# Nanobody mutants against a Bradyrhizobium tetratricopeptide repeat protein

Target, a tetratricopeptide repeat protein from Bradyrhizobium: MSPVDPQTFTALTEIGFALIELRRFDEAIIAAKKAQRVNPCYPGPYRCLASAFAHLGRDAEAREAAARMLEIDPAFTISAWIARSQLSKTAKLMIEGFRNAGLTE

Starting nanobody, numbered sequentially along the chain: EVQLVESGGRLVRTGGSLRLSCAASGSTFNIYFQGWFRQAPGKEREVVALIISSGGATWHADFVKGRFTISRDNAKNTVYLQMNSLKPEDTAVYYCAAKLWSDVDQYWGQGTQVTVSS

Structure prediction before any mutation:
Amino acid sequence: MSPVDPQTFTALTEIGFALIELRRFDEAIIAAKKAQRVNPCYPGPYRCLASAFAHLGRDAEAREAAARMLEIDPAFTISAWIARSQLSKTAKLMIEGFRNAGLTE
Amino acid sequence: EVQLVESGGRLVRTGGSLRLSCAASGSTFNIYFQGWFRQAPGKEREVVALIISSGGATWHADFVKGRFTISRDNAKNTVYLQMNSLKPEDTAVYYCAAKLWSDVDQYWGQGTQVTVSS
């Protein structure tokens, strides 16, 4: 496994989140998948995919992404993420997507 | 509150270059990201490039890949869009936008016209 700059896959994940809040769901998926290729063990891109797929009505893919995210971060809940995330104040579409993907409050 | 002022839009020939500027003022410390958007006549506004304030990470739409570059001068609170290899299809009003950590809505500039002639 090659060492990678954490800013690379975290930056792509943040881009994905920004694109979701801009309602650019297909582009958010592209950014999140790039982040996964750089670090498949980072949970952020899977959260981005779960939310973006849910907003596009691609429910099976949204639930699969949520399941993969929970394999990496089994303690995730929406409320815990809101409490810890700077994005919670502006991440309205992300959170709606989490709920629609079946993630636990 | 954040105010955004674009400048630099003008008429250029195909193949030419142009740099757009977006000066931000007000409570700029709370910006999550900034971006450049464009709207051609009769088309929907589309995102061209984004820059994340916390790490300076950038994103560019595929249709400008390798031709346009977003950048930021933190000292001047100014975001730039360097546009190279311009094509007539790049003709549009270019807007800069900012999203704050604290606000659901985005802030927009007035727009600057870029026209690329054959």
């Amino acid at each position: 496994m090659s060492p990678v700059d954490p800013q690379t896959f975290t930056a792509l994940t943040e881009i994905g989140f920004a694109l979701i809040e801009l309602r650019r769901f297909d582009e958010a998926i592209i950014a999140a998948k790039k982040a996964q290729r750089v670090n498949p063990c980072y949970p952020g891109p899977y959260r981005c995919l779960a939310s973006a797929f849910a907003h596009l009505g691609r429910d099976a893919e949204a639930r699969e992404a949520a399941a993969r995210m929970l394999e990496i971060d089994p303690a995730f809940t929406i409320s815990a993420w809101i409490a810890r995330s700077q994005l919670s104040k502006t991440a309205k579409l992300m959170i709606e997507g989490f709920r629609n993907a079946g993630l636990t409050e | 509150e954040v105010q955004l002022v674009e400048s630099g839009g003008r008429l250029v020939r195909t193949g030419g270059s142009l740099r757009l500027s977006c000066a931000a003022s007000g409570s700029t410390f709370n910006i999550y990201f900034q971006g450049w958007f464009r709207q051609a006549p009769g088309k929907e506004r589309e995102v061209v490039a984004l820059i994340i304030s916390s790490g300076g990470a950038t994103w560019h739409a595929d249709f400008v890949k390798g031709r346009f570059t977003i950048s930021r001068d933190n000292a001047k609170n100014t975001v730039y869009l360097q546009m190279n290899s311009l094509k007539p299809e790049d003709t549009a009003v270019y807007y800069c936008a900012a999203k704050l950590w604290s606000d659901v809505d985005q802030y927009w500039g007035q727009g600057t016209q870029v026209t690329v002639s054959s």

All structures and binding outcomes here were predicted, with no experimental measurements behind them.

## Y32F/A57S/Q106E

In the starting design, which served as the first reference, binder Y32 in CDR1 hydrogen-bonded to the backbone of target E14 and lay against L87. Binder A57 in CDR2 rested on target A11, and Q106 in CDR3 grazed target L22.

For the Y32F/A57S/Q106E mutant, predicted binding deteriorated sharply, and the reference stood. No reliable pose emerged. Phenylalanine lacks the hydroxyl for that backbone bond, a plausible cost, although the three mutations were not separated.

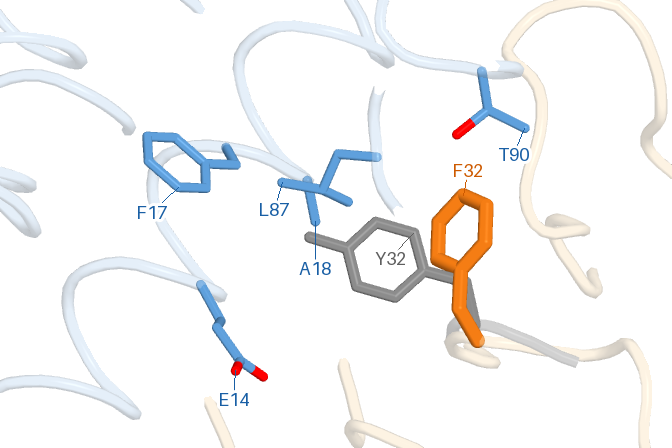
Y32F overlaid on the reference pose near target E14, A18 and L87, with the old side chain gray, the new one orange and target residues blue. Only one of the repeated predictions is pictured each time, with dashes for its possible hydrogen bonds; the description keeps to bonds found in a majority of the models.

## V104K

Binder V104 in CDR3 made only glancing contact with target K89. Bottom line on V104K: much poorer predicted binding. The mutant could not be placed with confidence. A charged side chain may be unwelcome here, and lysine could also have been repelled by target K89.

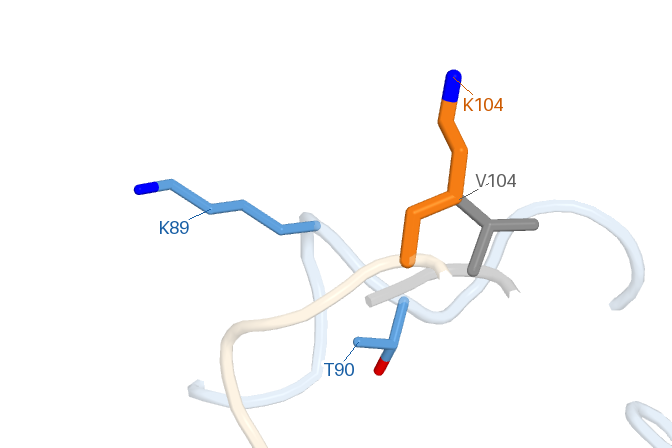
V104K beside target K89 and T90.

## F33Y/K99Q

Binder F33 in CDR1 sat against target A18 and L22, while K99 in CDR3 leaned on target T90. Annotation for F33Y/K99Q: predicted to be strongly affinity-reducing. With no dependable pose, the loss could not be assigned to either the added hydroxyl or the removed charge.

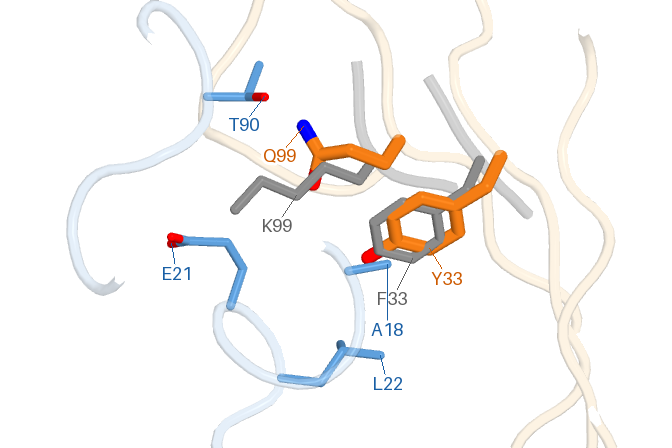
F33Y/K99Q with target A18, E21, L22 and T90.

## L50D/T58V/W101Y

In CDR2, binder L50 contacted target L19 and L22, and T58 brushed target I15. In CDR3, W101 lay on target L87. L50D/T58V/W101Y greatly weakened modelled binding and left the pose uncertain. Placing a carboxylate against two leucines was the likeliest problem, though it was not tested alone.

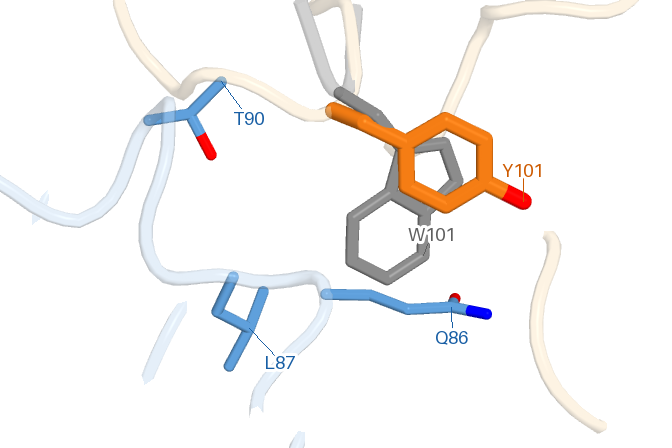
W101Y superimposed on the reference pose, with target Q86, L87 and T90.

## F33W/K99H/W101Y

Binder F33 covered target A18 and L22, while K99 and W101 met the target loop at T90 and L87, respectively. Where F33W/K99H/W101Y was made, predicted affinity climbed, and this mutant became the reference.

W33 kept both helix contacts, H99 added a hydrogen bond to target T90, and Y101 reached target Q86 as well as L87. Target T90 also gained packing from binder Y32 and a backbone hydrogen bond from binder D103. Fuller engagement of the loop may have outweighed a new approach of like charges, binder K65 and target K34, but no single mutation could be credited.

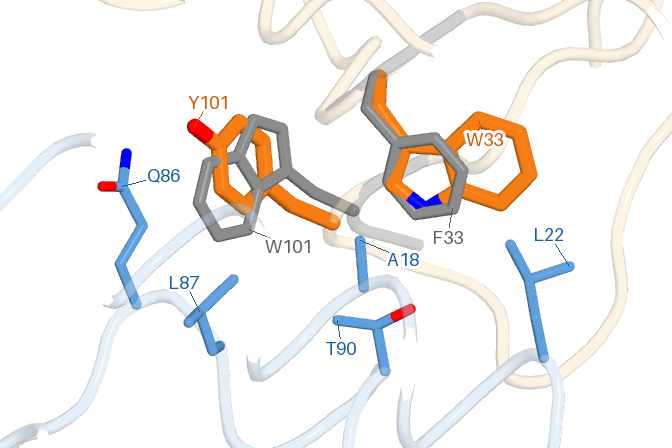
W101Y and F33W with target A18, L22, Q86, L87 and T90.

## Y101I

Binder Y101 spanned target Q86 and L87. For the Y101I mutant, computed binding deteriorated severely, and no trustworthy pose remained. A short, β-branched side chain probably could not cover this stretch of loop as a broad ring did.

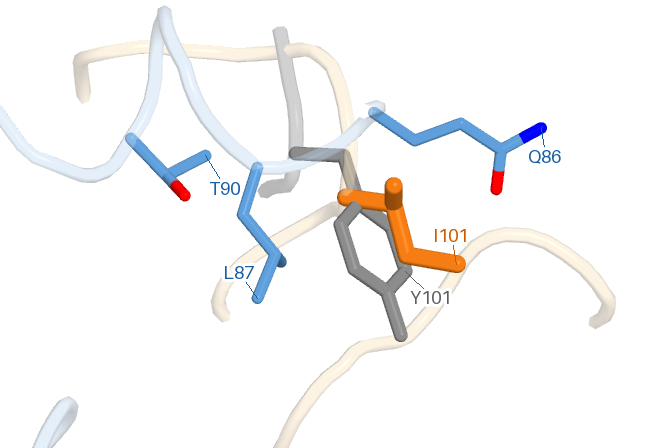
Y101I next to target Q86, L87 and T90.

## W59Y

Binder W59 in CDR2 lay across target I15, L19 and E27. Bottom line on W59Y: far poorer binding was predicted. The complex could not be modelled confidently. Aromatic character alone seemed insufficient, suggesting that the larger indole was needed to bridge these helical residues.

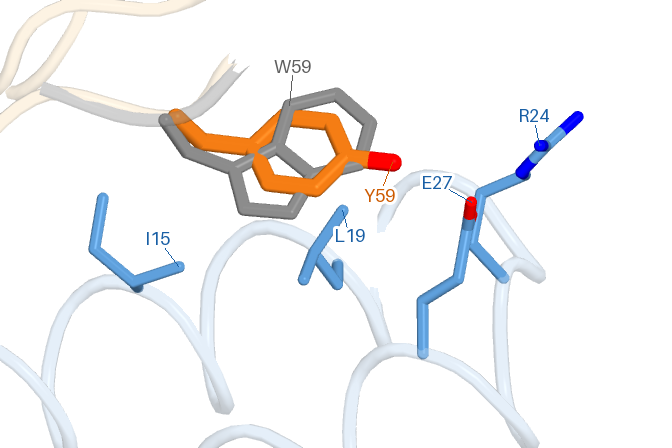
W59Y laid onto the reference pose near target I15, L19, R24 and E27.

## H99K

Binder H99 rested against target T90 and hydrogen-bonded to it. Annotation for H99K: affinity-enhancing in the prediction. This return to the starting lysine was carried into the reference, alongside W33 and Y101.

K99 only skimmed target T90 and lacked the hydrogen bond, so the contacts did not explain the gain. The result did suggest that the earlier triple mutant had improved despite its histidine.

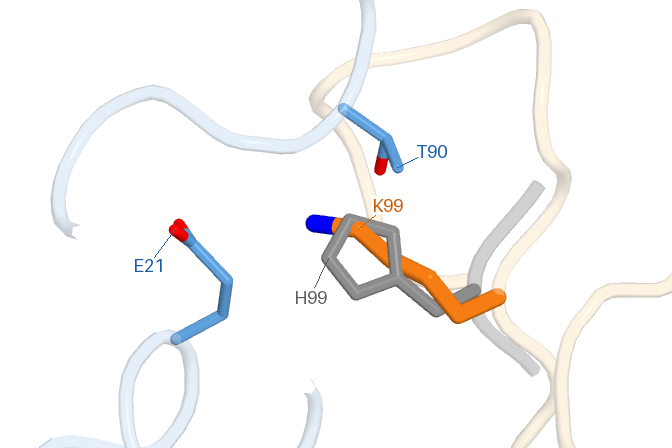
H99K with target E21 and T90.

## Y32E/I52W/Y101N

Binder Y32 now hydrogen-bonded to the backbone of target E14 and A18 and contacted A18, L87 and T90. Binder I52 in CDR2 sat on target E14 and I15, and Y101 on target Q86 and L87.

Y32E/I52W/Y101N was predicted to weaken binding drastically, and it yielded no credible pose. Losing two rings, bringing an acid near target E14 and crowding the helix with tryptophan could each have contributed.

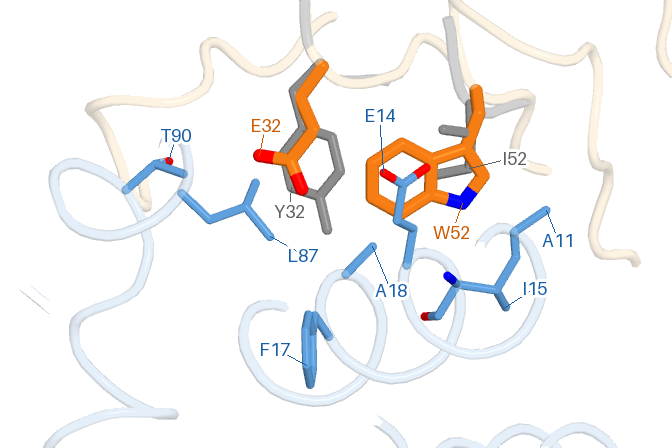
Y32E and I52W overlaid on the reference pose, with target E14, I15, A18, L87 and T90.

## L50K

In this reference, binder L50 pressed against target L22. Where L50K was made, expected affinity fell steeply, and the binder had no well-defined placement. As with the earlier aspartate, the likely penalty was burying a charge against a hydrophobic helix face.

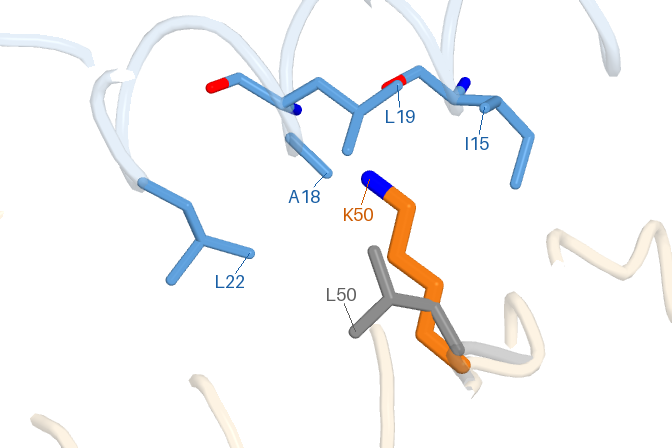
L50K placed on the reference pose beside target I15, A18, L19 and L22.

## I52Y/W59R

Binder I52 touched target E14 and I15, and W59 covered target I15, L19 and E27. For the I52Y/W59R mutant, predicted binding deteriorated greatly, with no reliable pose to inspect. Given the W59Y result, losing the indole may have been enough, so the effect of tyrosine at position 52 remained unknown.

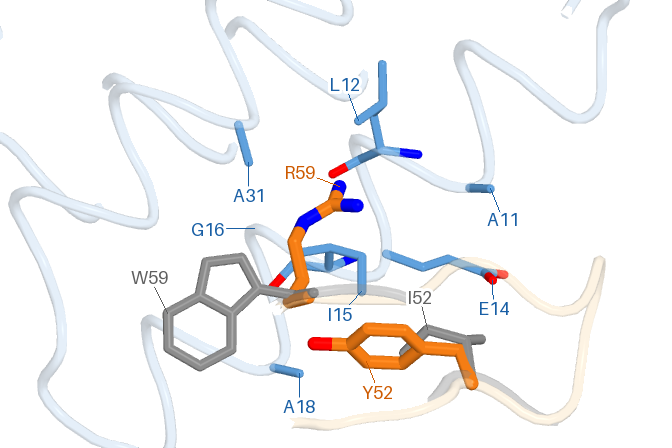
I52Y/W59R superimposed on the reference pose near target A11, E14, I15 and A18.

## A57G/Y101L/D103A

Binder A57 contacted target A11, Y101 contacted target Q86 and L87, and D103 made a backbone hydrogen bond to target T90. Bottom line on A57G/Y101L/D103A: poorer modelled binding.

G57 merely grazed target A11 and I15, L101 held target Q86 but lost L87, and A103 brushed target T90 without the bond. Binder W33 also lost its packing against target A18. Three smaller side chains probably loosened the fit in several places at once.

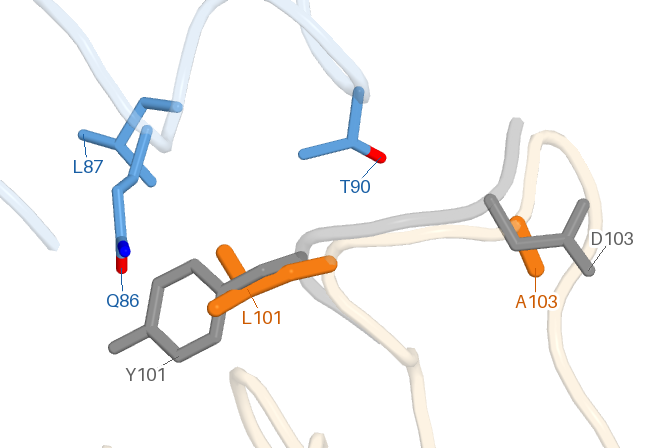
Y101L and D103A with target Q86, L87 and T90.

## A57S/K99R/Y101W

Binder A57 sat on target A11, K99 lightly touched target T90, and Y101 lay over target Q86 and L87. Annotation for A57S/K99R/Y101W: strongly affinity-reducing, as computed.

R99 formed a salt bridge with target E21 and hydrogen bonds to target T90, including its backbone. W101 kept both loop contacts, while S57 made only faint contact with target A11 and I15. These contacts did not account for so large a loss, and showed that extra polar bonds need not mean a better design.

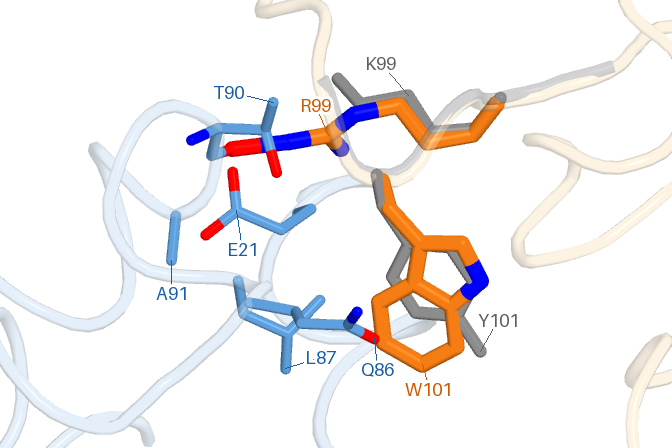
Y101W and K99R with target E21, Q86, L87 and T90.

## V104I

Binder V104 just reached target K89. V104I had essentially no effect on predicted binding, and the reference kept valine. I104 made marginal contact with target K89 and T90, so the extra methylene apparently fitted without adding useful packing.

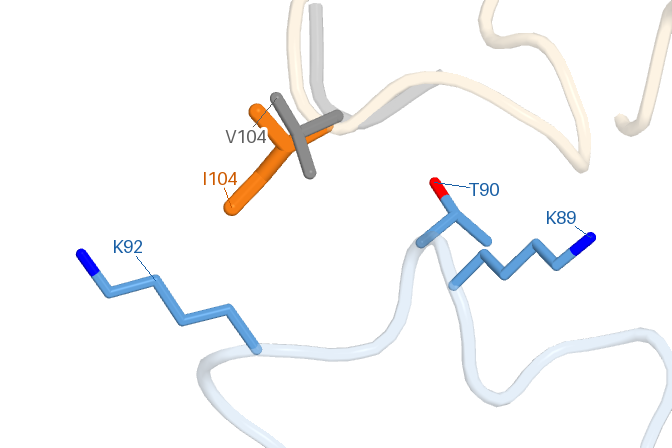
V104I near target K89, T90 and K92.

## Q106L

Binder Q106 was in slight contact with target L22. Where Q106L was made, modelled affinity climbed, and the mutation joined the reference.

L106 itself still only grazed target L22. However, binder framework residue V47 now packed against that leucine, K99 hydrogen-bonded to the backbone of target T90, and V104 settled against T90. The benefit may have been indirect, with a nonpolar neighbor for target L22 helping CDR3 to seat more closely.

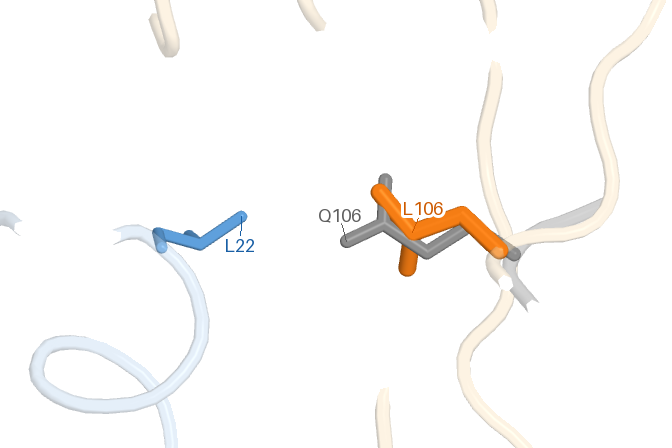
Q106L beside target L22.

## Y101H/V104D

Binder Y101 covered target Q86 and L87, and V104 rested on target T90. For the Y101H/V104D mutant, binding was predicted to deteriorate sharply.

Both new residues kept only tenuous contacts with the target loop, and D104 formed no salt bridge with nearby target K89 or K92. Target T90 lost its packing with binder Y32 and its hydrogen bonds with binder K99 and L100. The smaller ring, the new charge or both probably loosened the hold on this loop.

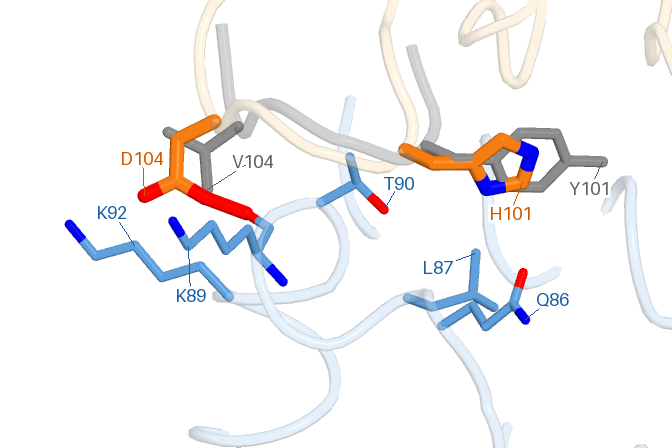
Y101H/V104D with target Q86, L87, K89, T90 and K92.

## W33Y/G55S

Binder W33 lay against target A18 and L22, whereas G55 in CDR2 had no consistent target contact. Bottom line on W33Y/G55S: improved predicted binding, and both mutations were kept.

Y33 retained target A18 but gave up L22, and S55 lightly touched target A11 and E14. Binder Y32 regained packing on target A18 and a hydrogen bond to its backbone, while binder A57 lost its packing on target A11. A smaller ring at position 33 may have let Y32 settle against the helix, though G55S could also have contributed. Tyrosine's acceptance here cast suspicion on K99Q in the earlier F33Y/K99Q mutant, albeit in a different background.

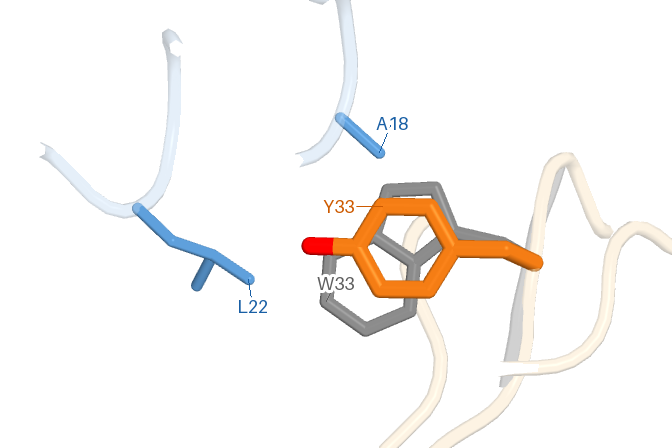
W33Y with target A18 and L22.

## F33Y/G55S/W101Y/Q106L and what the target favored

The last reference was the best design overall. It differed from the start by F33Y/G55S/W101Y/Q106L, had far better predicted binding, and formed a confidently modelled interface.

Final sequence: EVQLVESGGRLVRTGGSLRLSCAASGSTFNIYYQGWFRQAPGKEREVVALIISSSGATWHADFVKGRFTISRDNAKNTVYLQMNSLKPEDTAVYYCAAKLYSDVDLYWGQGTQVTVSS

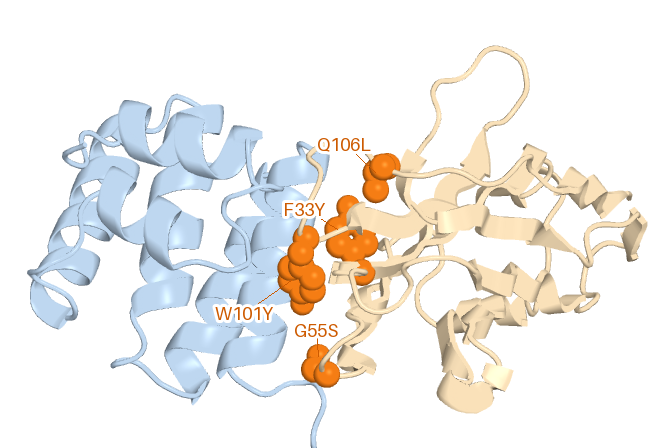
The whole final complex, with the target pale blue, the binder pale orange and side chains that differ from the start as orange spheres.

The predictions favored a binder that covered the largely hydrophobic helix face at target I15, A18, L19 and L22 while holding the loop at target Q86, L87 and T90. Binder Y32 linked the two, hydrogen-bonding to the helix backbone and packing against the loop. On the helix side, the clearest preferences were for tryptophan at binder position 59 and nonpolar leucine at 50. An aromatic ring at 33, I52, A57 and framework F37 and V47 completed the packing, and binder S54 hydrogen-bonded to target E14.

On the loop side, the predictions favored tyrosine at binder position 101, lysine over histidine at 99, and valine or isoleucine at 104. Binder K99, L100 and D103 all hydrogen-bonded with target T90. At binder position 106, near target L22, leucine was preferred to glutamine.

The clearest things to avoid, each predicted to be very costly on its own, were lysine at binder position 50 or 104, tyrosine at 59 and isoleucine at 101. Replacing Y32 or placing aspartate at 50 or 104 also looked unfavorable, as did bulky rings at 52, but those mutations appeared only in combination with others.